# Tuning an antibody against Barstar, mutant by mutant

Our target is Barstar: MGIELELHSGRPRKGPSRTTLLRGSYAHGDALARALSALDRHGPGKLGWVDPYGDTMFNEQEAEVARQEVAVLVRNCSDEGQRAALLDLGVLLEACAATPGSYLWFMGD

We start from this antibody Fv, with its heavy chain (HC) and light chain (LC) each numbered sequentially: VH: QITLKESGPTLVKPTQTLTLTCTVSGFSVAKRIINWIRQPPGKALEWLGVINWNGMTEYNAAFMSRLTITKDNSKNQVVLTMNNMDPVDTATYYCARLDTRGSGSRLDYWGQGTLVTVSS VL: DIQMTQSPSSLSASVGDRVTITCKASQDIDEDLAWYQQKPGKAPKLLIYDADDRYTGVPDRFSGSGYGTDFTFTISSLQPEDIATYFCQQSLELPFTFGQGTKLEIK

Predicted complex (target, then binder):
């Protein structure tokens, strides 16, 4: 019951494919899922499209939009576990936005 | 067993509003993504819009602002509303589930479809 | 919007024949392509997704290939129950768009 993160240098392919994996984040999954579930789904934003029950991938342009959203969420977050998850997400979004051809993969349940 | 079933009127007059209901069983619309797609007679399928687990929607720009997709999680139903119907909107209307697991996505389950005829 | 162009528009073949249908995208869609079978009066049925992955329960005579803009759907040995219209769909971005279809008949 969580959202795990993986940064990939390109679109992950099906089957055994660890050749694109740049960085994984597996420690914040439950806290991240809780932080994202509280989003105002009527507002404009990429983070509202993250599927907690499936997989979602952001390219570098989507990651840049989401990075800006995370910065706002961190400022308004009072839960320490959720804040840590949001800060971790922000680092990965920044890396994705700065890496042409990369994808940030959100792995839901 | 997963099923989707479209229901609503089969005949609509020009300018009227169409309301179609997709009733789902075998999975929860609160945790899945439902699309509306139509097929005019003898023509290609046209994607109309989508509603995801949290109620966010996206619509095909070609249908502009005359589409609304809503859902009722307690009834496991998704509703399509399409205003200002025109004879060119005559089509079979489908609801379908989008599966996003893995690196891609696919429409893995479709309803049987309902033909909606728009004529005077 | 991404345009999907499918060929041929119709095809007649004998039982046991190998059948090939092509689909071309107006821009690079990686492997984000699905193939559907639609029998007369019925809903589409998913056969192939991600260009070459066979959906659960789909017979292995159905296959797909391709990457980028050019995609191929193959029935290795045509069966009588394969009479249908087949069409492709790109799933890279919204709006999802579909090929016009290939009507397959048995001679």
């Amino acid at each position: 019951m969580g959202i795990e993160l993986e940064l990939h240098s390109g679109r992950p392919r099906k089957g055994p494919s660890r050749t694109t994996l740049l960085r994984g984040s597996y420690a914040h999954g439950d806290a991240l899922a809780r932080a994202l579930s509280a989003l105002d789904r009527h507002g404009p934003g990429k983070l509202g499209w993250v599927d907690p029950y499936g997989d979602t991938m952001f390219n570098e342009q989507e990651a840049e939009v989401a990075r800006q959203e995370v910065a706002v969420l961190v400022r308004n977050c009072s839960d320490e576990g959720q804040r840590a998850a949001l800060l971790d997400l922000g680092v990965l979004l920044e890396a994705c936005a700065a890496t042409p051809g990369s994808y940030l993969w959100f792995m839901g349940d | 067993q997963i099923t989707l079933k479209e229901s609503g009127p089969t005949l609509v007059k020009p300018t009227q509003t169409l309301t179609l209901t997709c009733t789902v069983s075998g999975f929860s619309v609160a945790k899945r993504i439902i699309n509306w797609i139509r097929q005019p007679p003898g023509k290609a399928l046209e994607w109309l819009g989508v509603i995801n687990w949290n109620g966010m929607t996206e619509y095909n720009a070609a249908f502009m602002s005359r589409l609304t997709i809503t859902k009722d999680n307690s009834k496991n139903q998704v509703v399509l509303t399409m205003n200002n119907m025109d004879p060119v909107d005559t089509a079979t209307y489908y609801c379908a589930r989008l599966d996003t697991r893995g690196s891609g996505s696919r429409l893995d389950y479709w309803g049987q479809g309902t033909l909606v005829t728009v004529s005077s | 919007d991404i345009q999907m162009t499918q060929s041929p528009s119709s095809l007649s073949a004998s039982v046991g024949d190998r059948v090939t249908i092509t689909c071309k995208a107006s821009q690079d869609i990686d492997e984000d392509l699905a193939w559907y079978q639609q029998k007369p009066g019925k809903a589409p049925k998913l056969l192939i997704y991600d260009a070459d992955d066979r959906y659960t329960g789909v017979p292995d005579r159905f296959s797909g290939s391709g990457y980028g803009t050019d995609f191929t759907f193959t029935i290795s040995s045509l069966q009588p129950e394969d009479i249908a219209t087949y069409f492709c769909q790109q799933s890279l971005e919204l709006p999802f768009t579909f090929g016009q279809g290939t009507k397959l008949e048995i001679k």

Every structure and binding effect here is a computed prediction, not an experimental finding.

## 1. HC positions 31, 53 and 54

With HC Lys31Leu, Trp53Arg and Asn54Ser in place, the antibody is predicted to bind far worse than the starting design. Originally, HC Trp53 lies against the target from Trp49 through Tyr53, HC Lys31 against target Tyr53, and HC Asn54 against target Arg41. Losing the broad aromatic ring could be costly, but the mutant has no reliable pose to confirm that.

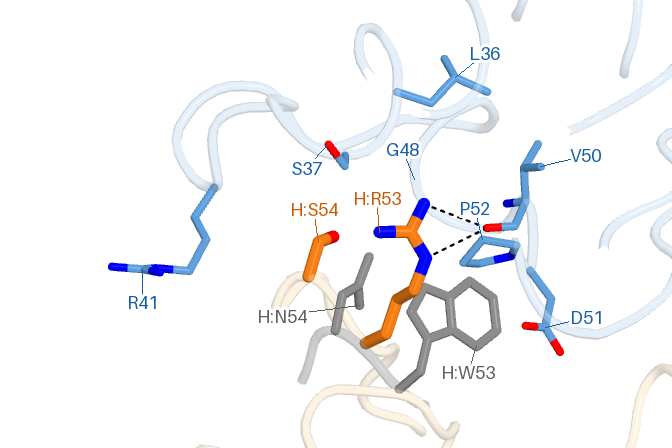
HC Trp53Arg and Asn54Ser near target Arg41, Val50 and Pro52, with old side chains gray, new ones orange and target residues blue. Each close-up shows one of several predicted models, with close polar atoms joined by dashes; the text follows the consensus of the predictions, so the two can differ.

## 2. LC positions 31 and 53

Give the starting design LC Glu31Gly and Asp53Gly, and its predicted affinity falls. LC Asp53 forms a salt bridge with target Lys14, while LC Glu31 grazes target Arg11 and Arg13. The new contacts are uncertain, but glycines offer this basic stretch no charge and may loosen the antibody's loops.

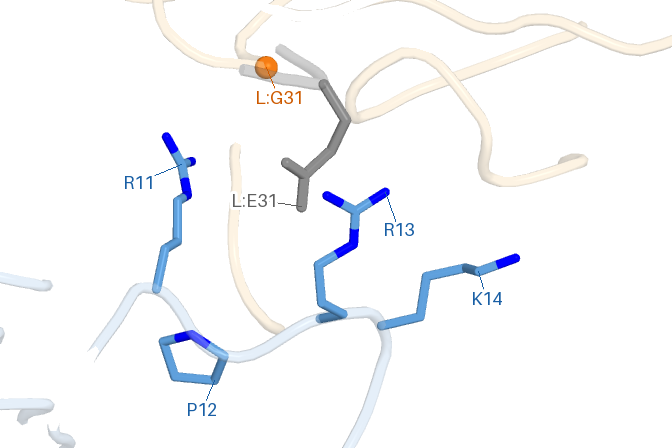
LC Glu31Gly beside target Arg11, Arg13 and Lys14.

## 3. HC positions 32 and 102

The HC Arg32Lys and Gly102Thr mutant is expected to bind far more weakly than the starting design. HC Arg32 only brushes target Tyr53, whereas the HC Gly102 backbone hydrogen-bonds to target Asp55. Threonine may crowd or reshape that turn, although we have no dependable structure to check.

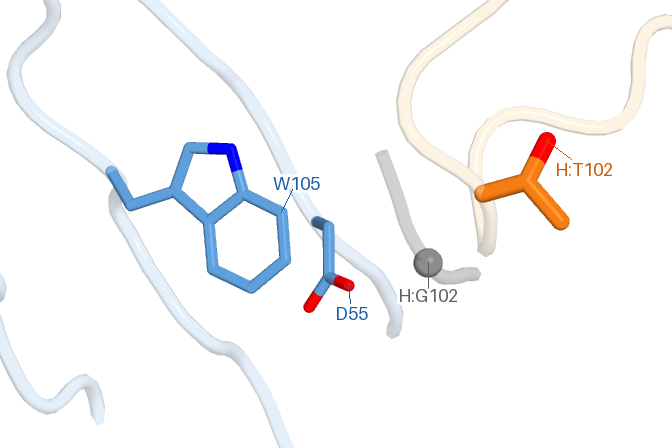
HC Gly102Thr with target Asp55 and Trp105.

## 4. HC positions 32 and 58

For HC Arg32Gly with Glu58Tyr, the computed verdict is strongly detrimental. HC Glu58 rests on target Trp49, and HC Arg32 hardly reaches the target. Added flexibility or added bulk could be responsible, but the mutant cannot be placed confidently, so the cause stays open.

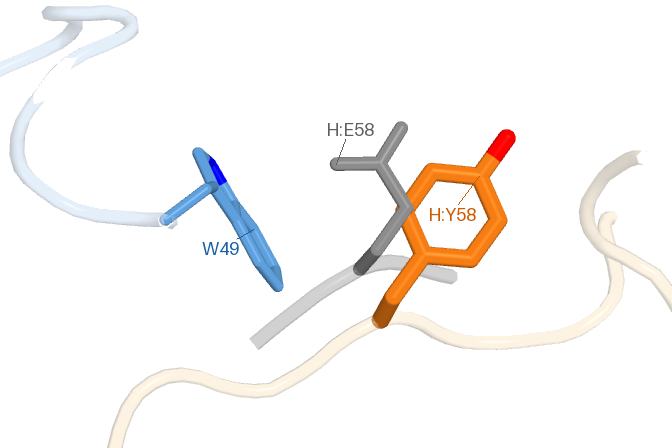
HC Glu58Tyr beside target Trp49.

## 5. HC positions 32 and 100

With HC Arg32Tyr and Thr100Ile, modelled binding is much worse. Beside the marginal contact of HC Arg32, we are changing a well-connected residue: HC Thr100 hydrogen-bonds to target Asp51 and pairs backbones with target Asp55. The new pose is unresolved, but isoleucine has no hydroxyl to offer an aspartate, which plausibly hurts.

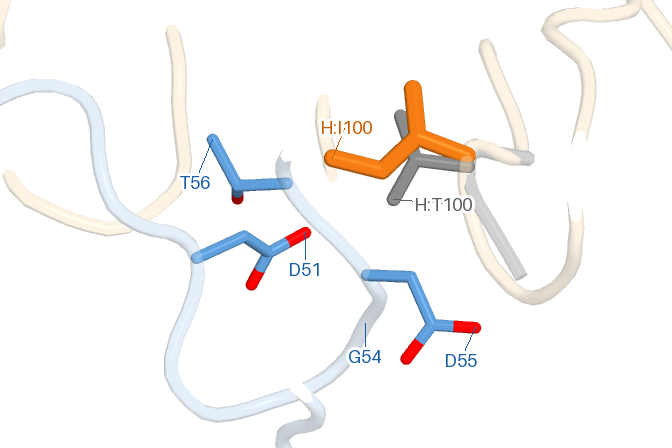
HC Thr100Ile, overlaid on the earlier pose, near target Asp51 and Asp55.

## 6. HC positions 55 and 56, LC position 50

Should the antibody carry HC Gly55Arg, HC Met56Asp and LC Asp50Glu, its predicted affinity drops sharply. HC Met56 nestles against target Arg41, Gly48 and Trp49; HC Gly55 has no lasting contact, and LC Asp50 skims target Lys14. A short, charged aspartate probably replaces methionine's packing poorly, though no trustworthy pose emerges.

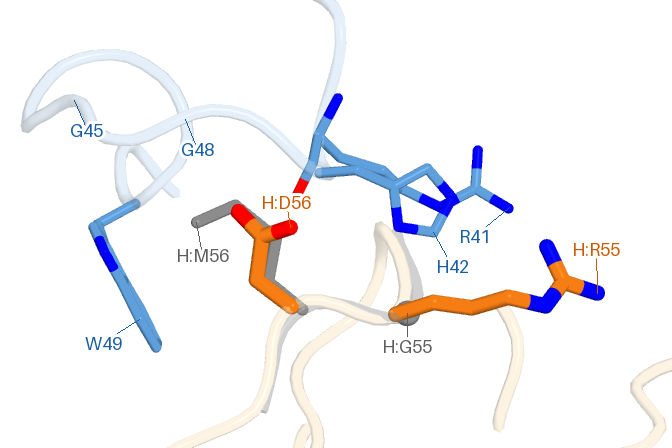
HC Met56Asp and Gly55Arg, overlaid on the earlier pose, near target Arg41, Gly48 and Trp49.

## 7. HC position 32, LC positions 52 and 92

The mutant combining HC Arg32Gln, LC Asp52Arg and LC Leu92Pro is expected to bind far less tightly than the starting design. Of the original residues, only LC Asp52 makes a firm contact, a salt bridge to target Lys14. The new geometry is uncertain, but arginine could repel that lysine, and proline could distort its own loop.

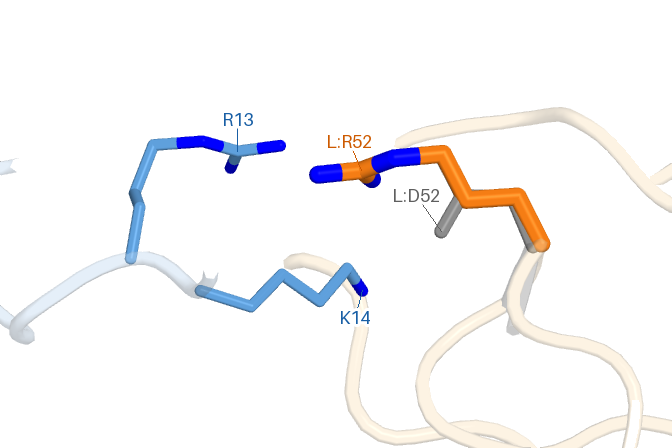
LC Asp52Arg, overlaid on the earlier pose, near target Arg13 and Lys14.

## 8. HC positions 53 and 100

Taken together, HC Trp53Ile and Thr100Arg are predicted to be detrimental. Isoleucine probably covers less of target Trp49 through Tyr53 than tryptophan does, and arginine may be too long to reproduce threonine's bond to target Asp51. Without a reliable pose, both remain inferences, and we still hold the starting design.

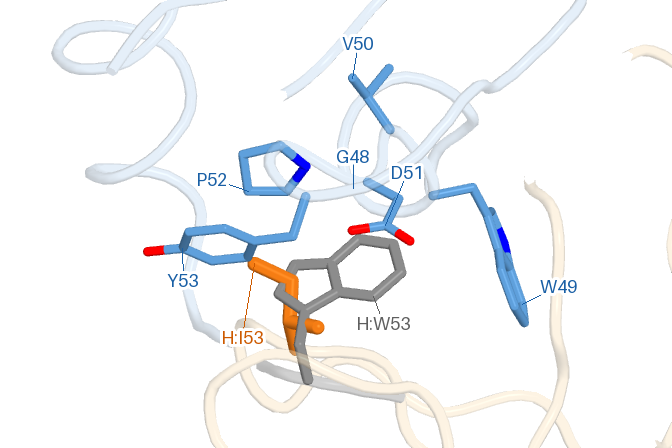
HC Trp53Ile against target Gly48 through Tyr53.

## 9. HC positions 58 and 101

With HC Glu58Lys and Arg101His in place, the antibody is predicted to bind better. HC Lys58 leans on target Trp49, as the glutamate does. Where HC Arg101 makes only glancing contacts, histidine hydrogen-bonds to the backbones of target Tyr53 and Asp109 and sits against Gly54. That closer fit may explain the gain, though neither mutation is tested alone. We carry both forward.

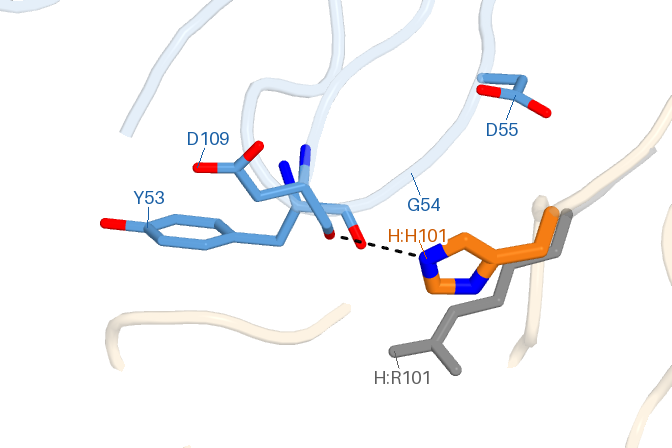
HC Arg101His among target Tyr53, Gly54, Asp55 and Asp109.

## 10. HC positions 54 and 100

Add HC Asn54Arg and Thr100Asn, and predicted affinity rises sharply. In the best design so far, HC Asn54 bonds to the backbone of target Gly48. Arginine reaches the backbones of target Leu36 and Leu39 too, and packs against Leu39, Asp40 and Gly48. Its long, donor-rich side chain seems well suited to exposed carbonyls.

HC Asn100 keeps the bond to target Asp51 and the backbone pairing with Asp55. Nearby, HC Asn52 gains a bond to target Gly48 and HC Val50 meets target Trp49, while HC His101 releases target Asp109. We keep both mutations.

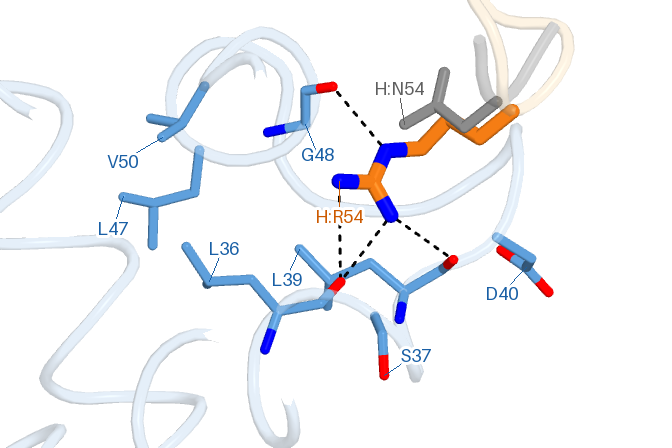
HC Asn54Arg with target Leu36, Leu39, Asp40 and Gly48.

## 11. HC positions 52 and 54

The HC Asn52Val and Arg54Tyr mutant is expected to bind far more weakly than the best design so far. Both original side chains hydrogen-bond to the target backbone, sharing Gly48. We lack a confident new structure, but valine's side chain cannot make such bonds, and tyrosine is unlikely to reproduce arginine's network.

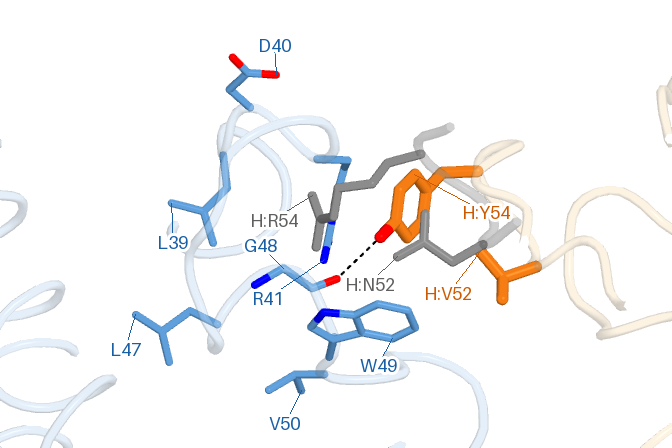
HC Arg54Tyr and Asn52Val near target Leu39, Gly48 and Trp49.

## 12. HC positions 52 and 56

For HC Asn52Phe with Met56His, the computed effect is severely detrimental. HC Asn52 and Met56 both meet target Gly48 and Trp49. Two rigid rings may crowd that spot while sacrificing asparagine's hydrogen bond, although where they settle is unclear.

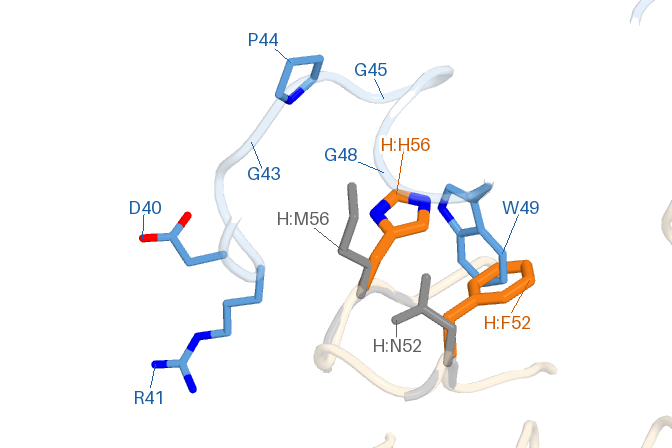
HC Met56His and Asn52Phe, overlaid on the earlier pose, near target Arg41, Gly48 and Trp49.

## 13. HC position 52, LC position 30

With HC Asn52Leu and LC Asp30Tyr, modelled binding is far worse. Leucine cannot supply asparagine's bond to the target Gly48 backbone, nor tyrosine aspartate's salt bridge to target Arg11. Either loss might matter, and there is no dependable pose to separate them.

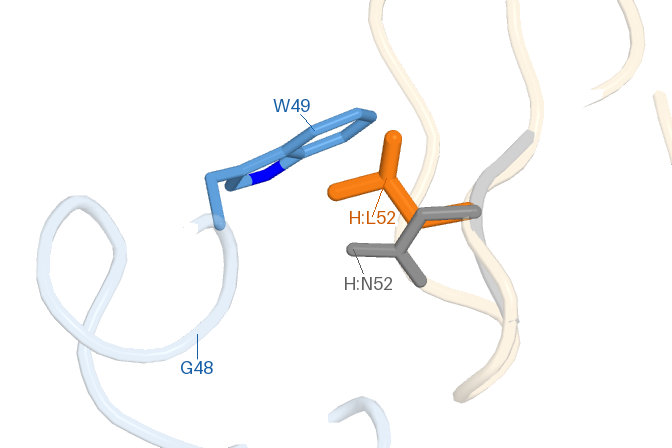
HC Asn52Leu, overlaid on the earlier pose, beside target Gly48 and Trp49.

## 14. HC position 50, LC position 31

Should the antibody carry HC Val50Tyr and LC Glu31Lys, its predicted affinity holds roughly steady. Valine's packing on target Trp49 and glutamate's salt bridge to target Arg13 fade to light touches, and HC Asn52 loses its contacts. Perhaps in compensation, HC Arg54 meets target Arg41, HC Met56 meets target Pro44, and HC His101 regains target Asp109. Neither mutation is kept.

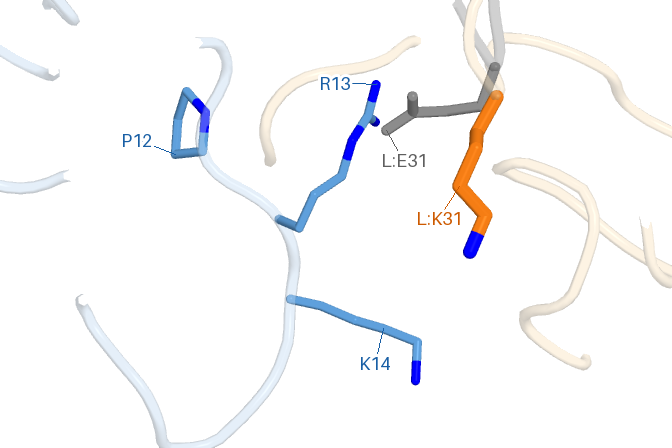
LC Glu31Lys near target Pro12, Arg13 and Lys14.

## 15. HC position 52, LC position 53

The HC Asn52Ile and LC Asp53Tyr mutant is expected to bind less tightly than the best design so far. Isoleucine still touches target Trp49 but loses the bond to Gly48; tyrosine lies against target Lys14 without the salt bridge. Neighboring contacts shift too, but packing alone seems a poor substitute for this pair of polar interactions.

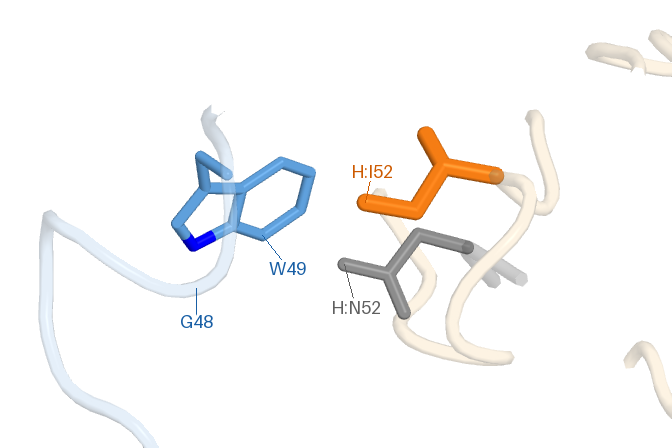
HC Asn52Ile beside target Gly48 and Trp49.

## 16. HC positions 33 and 57, LC position 51

For HC Ile33Gln, HC Thr57Tyr and LC Ala51Pro, the computed verdict is beneficial. Direct contacts hardly explain it: both HC positions only graze the target before and after, and the proline just begins to brush target Lys14. The effect may be indirect, since HC Asn100 gains a bond to the target Asp55 backbone and LC Asp30 now bridges to target Arg13. All three go forward.

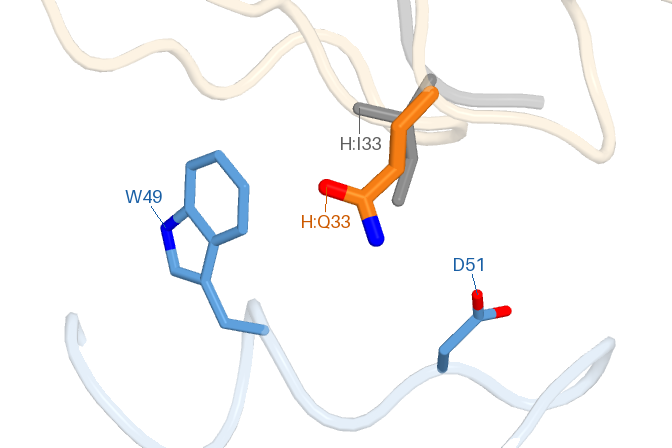
HC Ile33Gln near target Trp49 and Asp51.

## 17. HC positions 54 and 100, LC position 31

With HC Arg54Ile, HC Asn100Ser and LC Glu31Asp, the antibody is predicted to bind worse. Isoleucine retains packing on target Leu39 and Gly48 but none of arginine's hydrogen bonds. Serine preserves the bonds to target Asp51 and Asp55, losing only the Gly54 packing, and LC Asp31 bridges to target Arg11 instead of Arg13. The missing arginine network is our likeliest explanation.

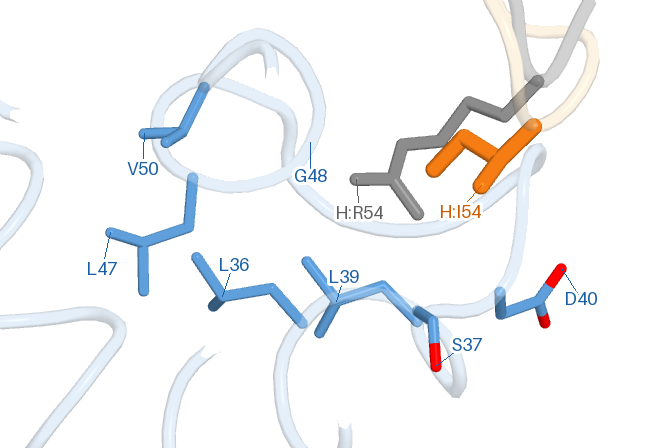
HC Arg54Ile with target Leu36, Leu39 and Gly48.

## 18. HC position 57, LC position 30

Introduce HC Tyr57His and LC Asp30Phe, and predicted affinity stays about level. HC position 57 still skims target Trp49, while phenylalanine trades a salt bridge with target Arg13 for packing on Arg11. Changes elsewhere may cancel: HC Gln33 gains a bond to target Asp51, for instance, as LC Tyr67 loses one to target Arg13. We leave both mutations behind.

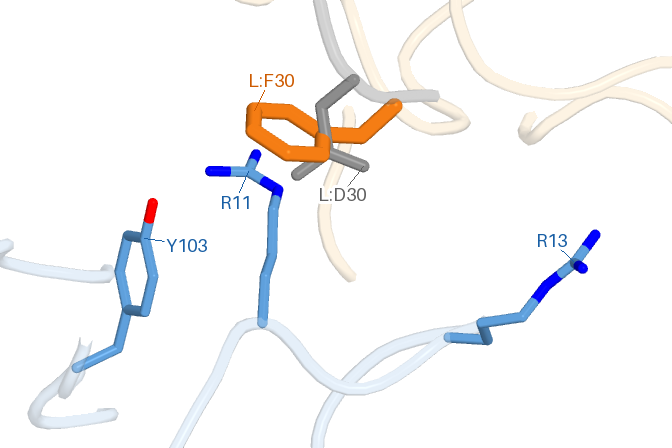
LC Asp30Phe near target Arg11, Arg13 and Tyr103.

## What Barstar wants from a binder

The best design overall carries HC Ile33Gln, Asn54Arg, Thr57Tyr, Glu58Lys, Thr100Asn and Arg101His, plus LC Ala51Pro, and is predicted to bind far better than the start.

Here is its sequence: VH: QITLKESGPTLVKPTQTLTLTCTVSGFSVAKRQINWIRQPPGKALEWLGVINWRGMYKYNAAFMSRLTITKDNSKNQVVLTMNNMDPVDTATYYCARLDNHGSGSRLDYWGQGTLVTVSS VL: DIQMTQSPSSLSASVGDRVTITCKASQDIDEDLAWYQQKPGKAPKLLIYDPDDRYTGVPDRFSGSGYGTDFTFTISSLQPEDIATYFCQQSLELPFTFGQGTKLEIK

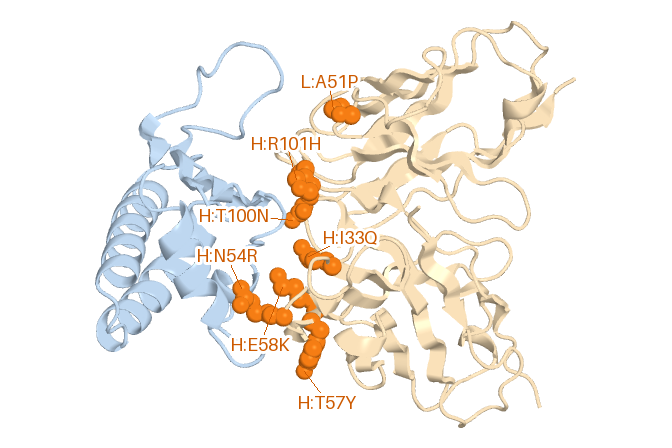
The final complex, with the target pale blue, the antibody pale orange and side chains that differ from the start as orange spheres.

Because the mutations come in groups, our lessons for single positions are inferences. Around target Gly48 through Tyr53, the predictions favor broad packing from HC Trp53 and Met56, together with side chains that hydrogen-bond to the target backbone: a compact asparagine at HC 52 and a far-reaching arginine at HC 54. Toward target Asp51 and Asp55, they favor a small polar residue at HC 100, histidine at HC 101 and glycine at HC 102.

Facing target Arg11, Arg13 and Lys14, they favor an acidic light chain, especially LC Asp52 and Asp53, while LC 30 and 31 look more forgiving. They argue against hydrophobic replacements at HC 52, 54 and 100, against giving up HC Trp53 or Met56, and against removing or reversing the negative charge beside target Lys14.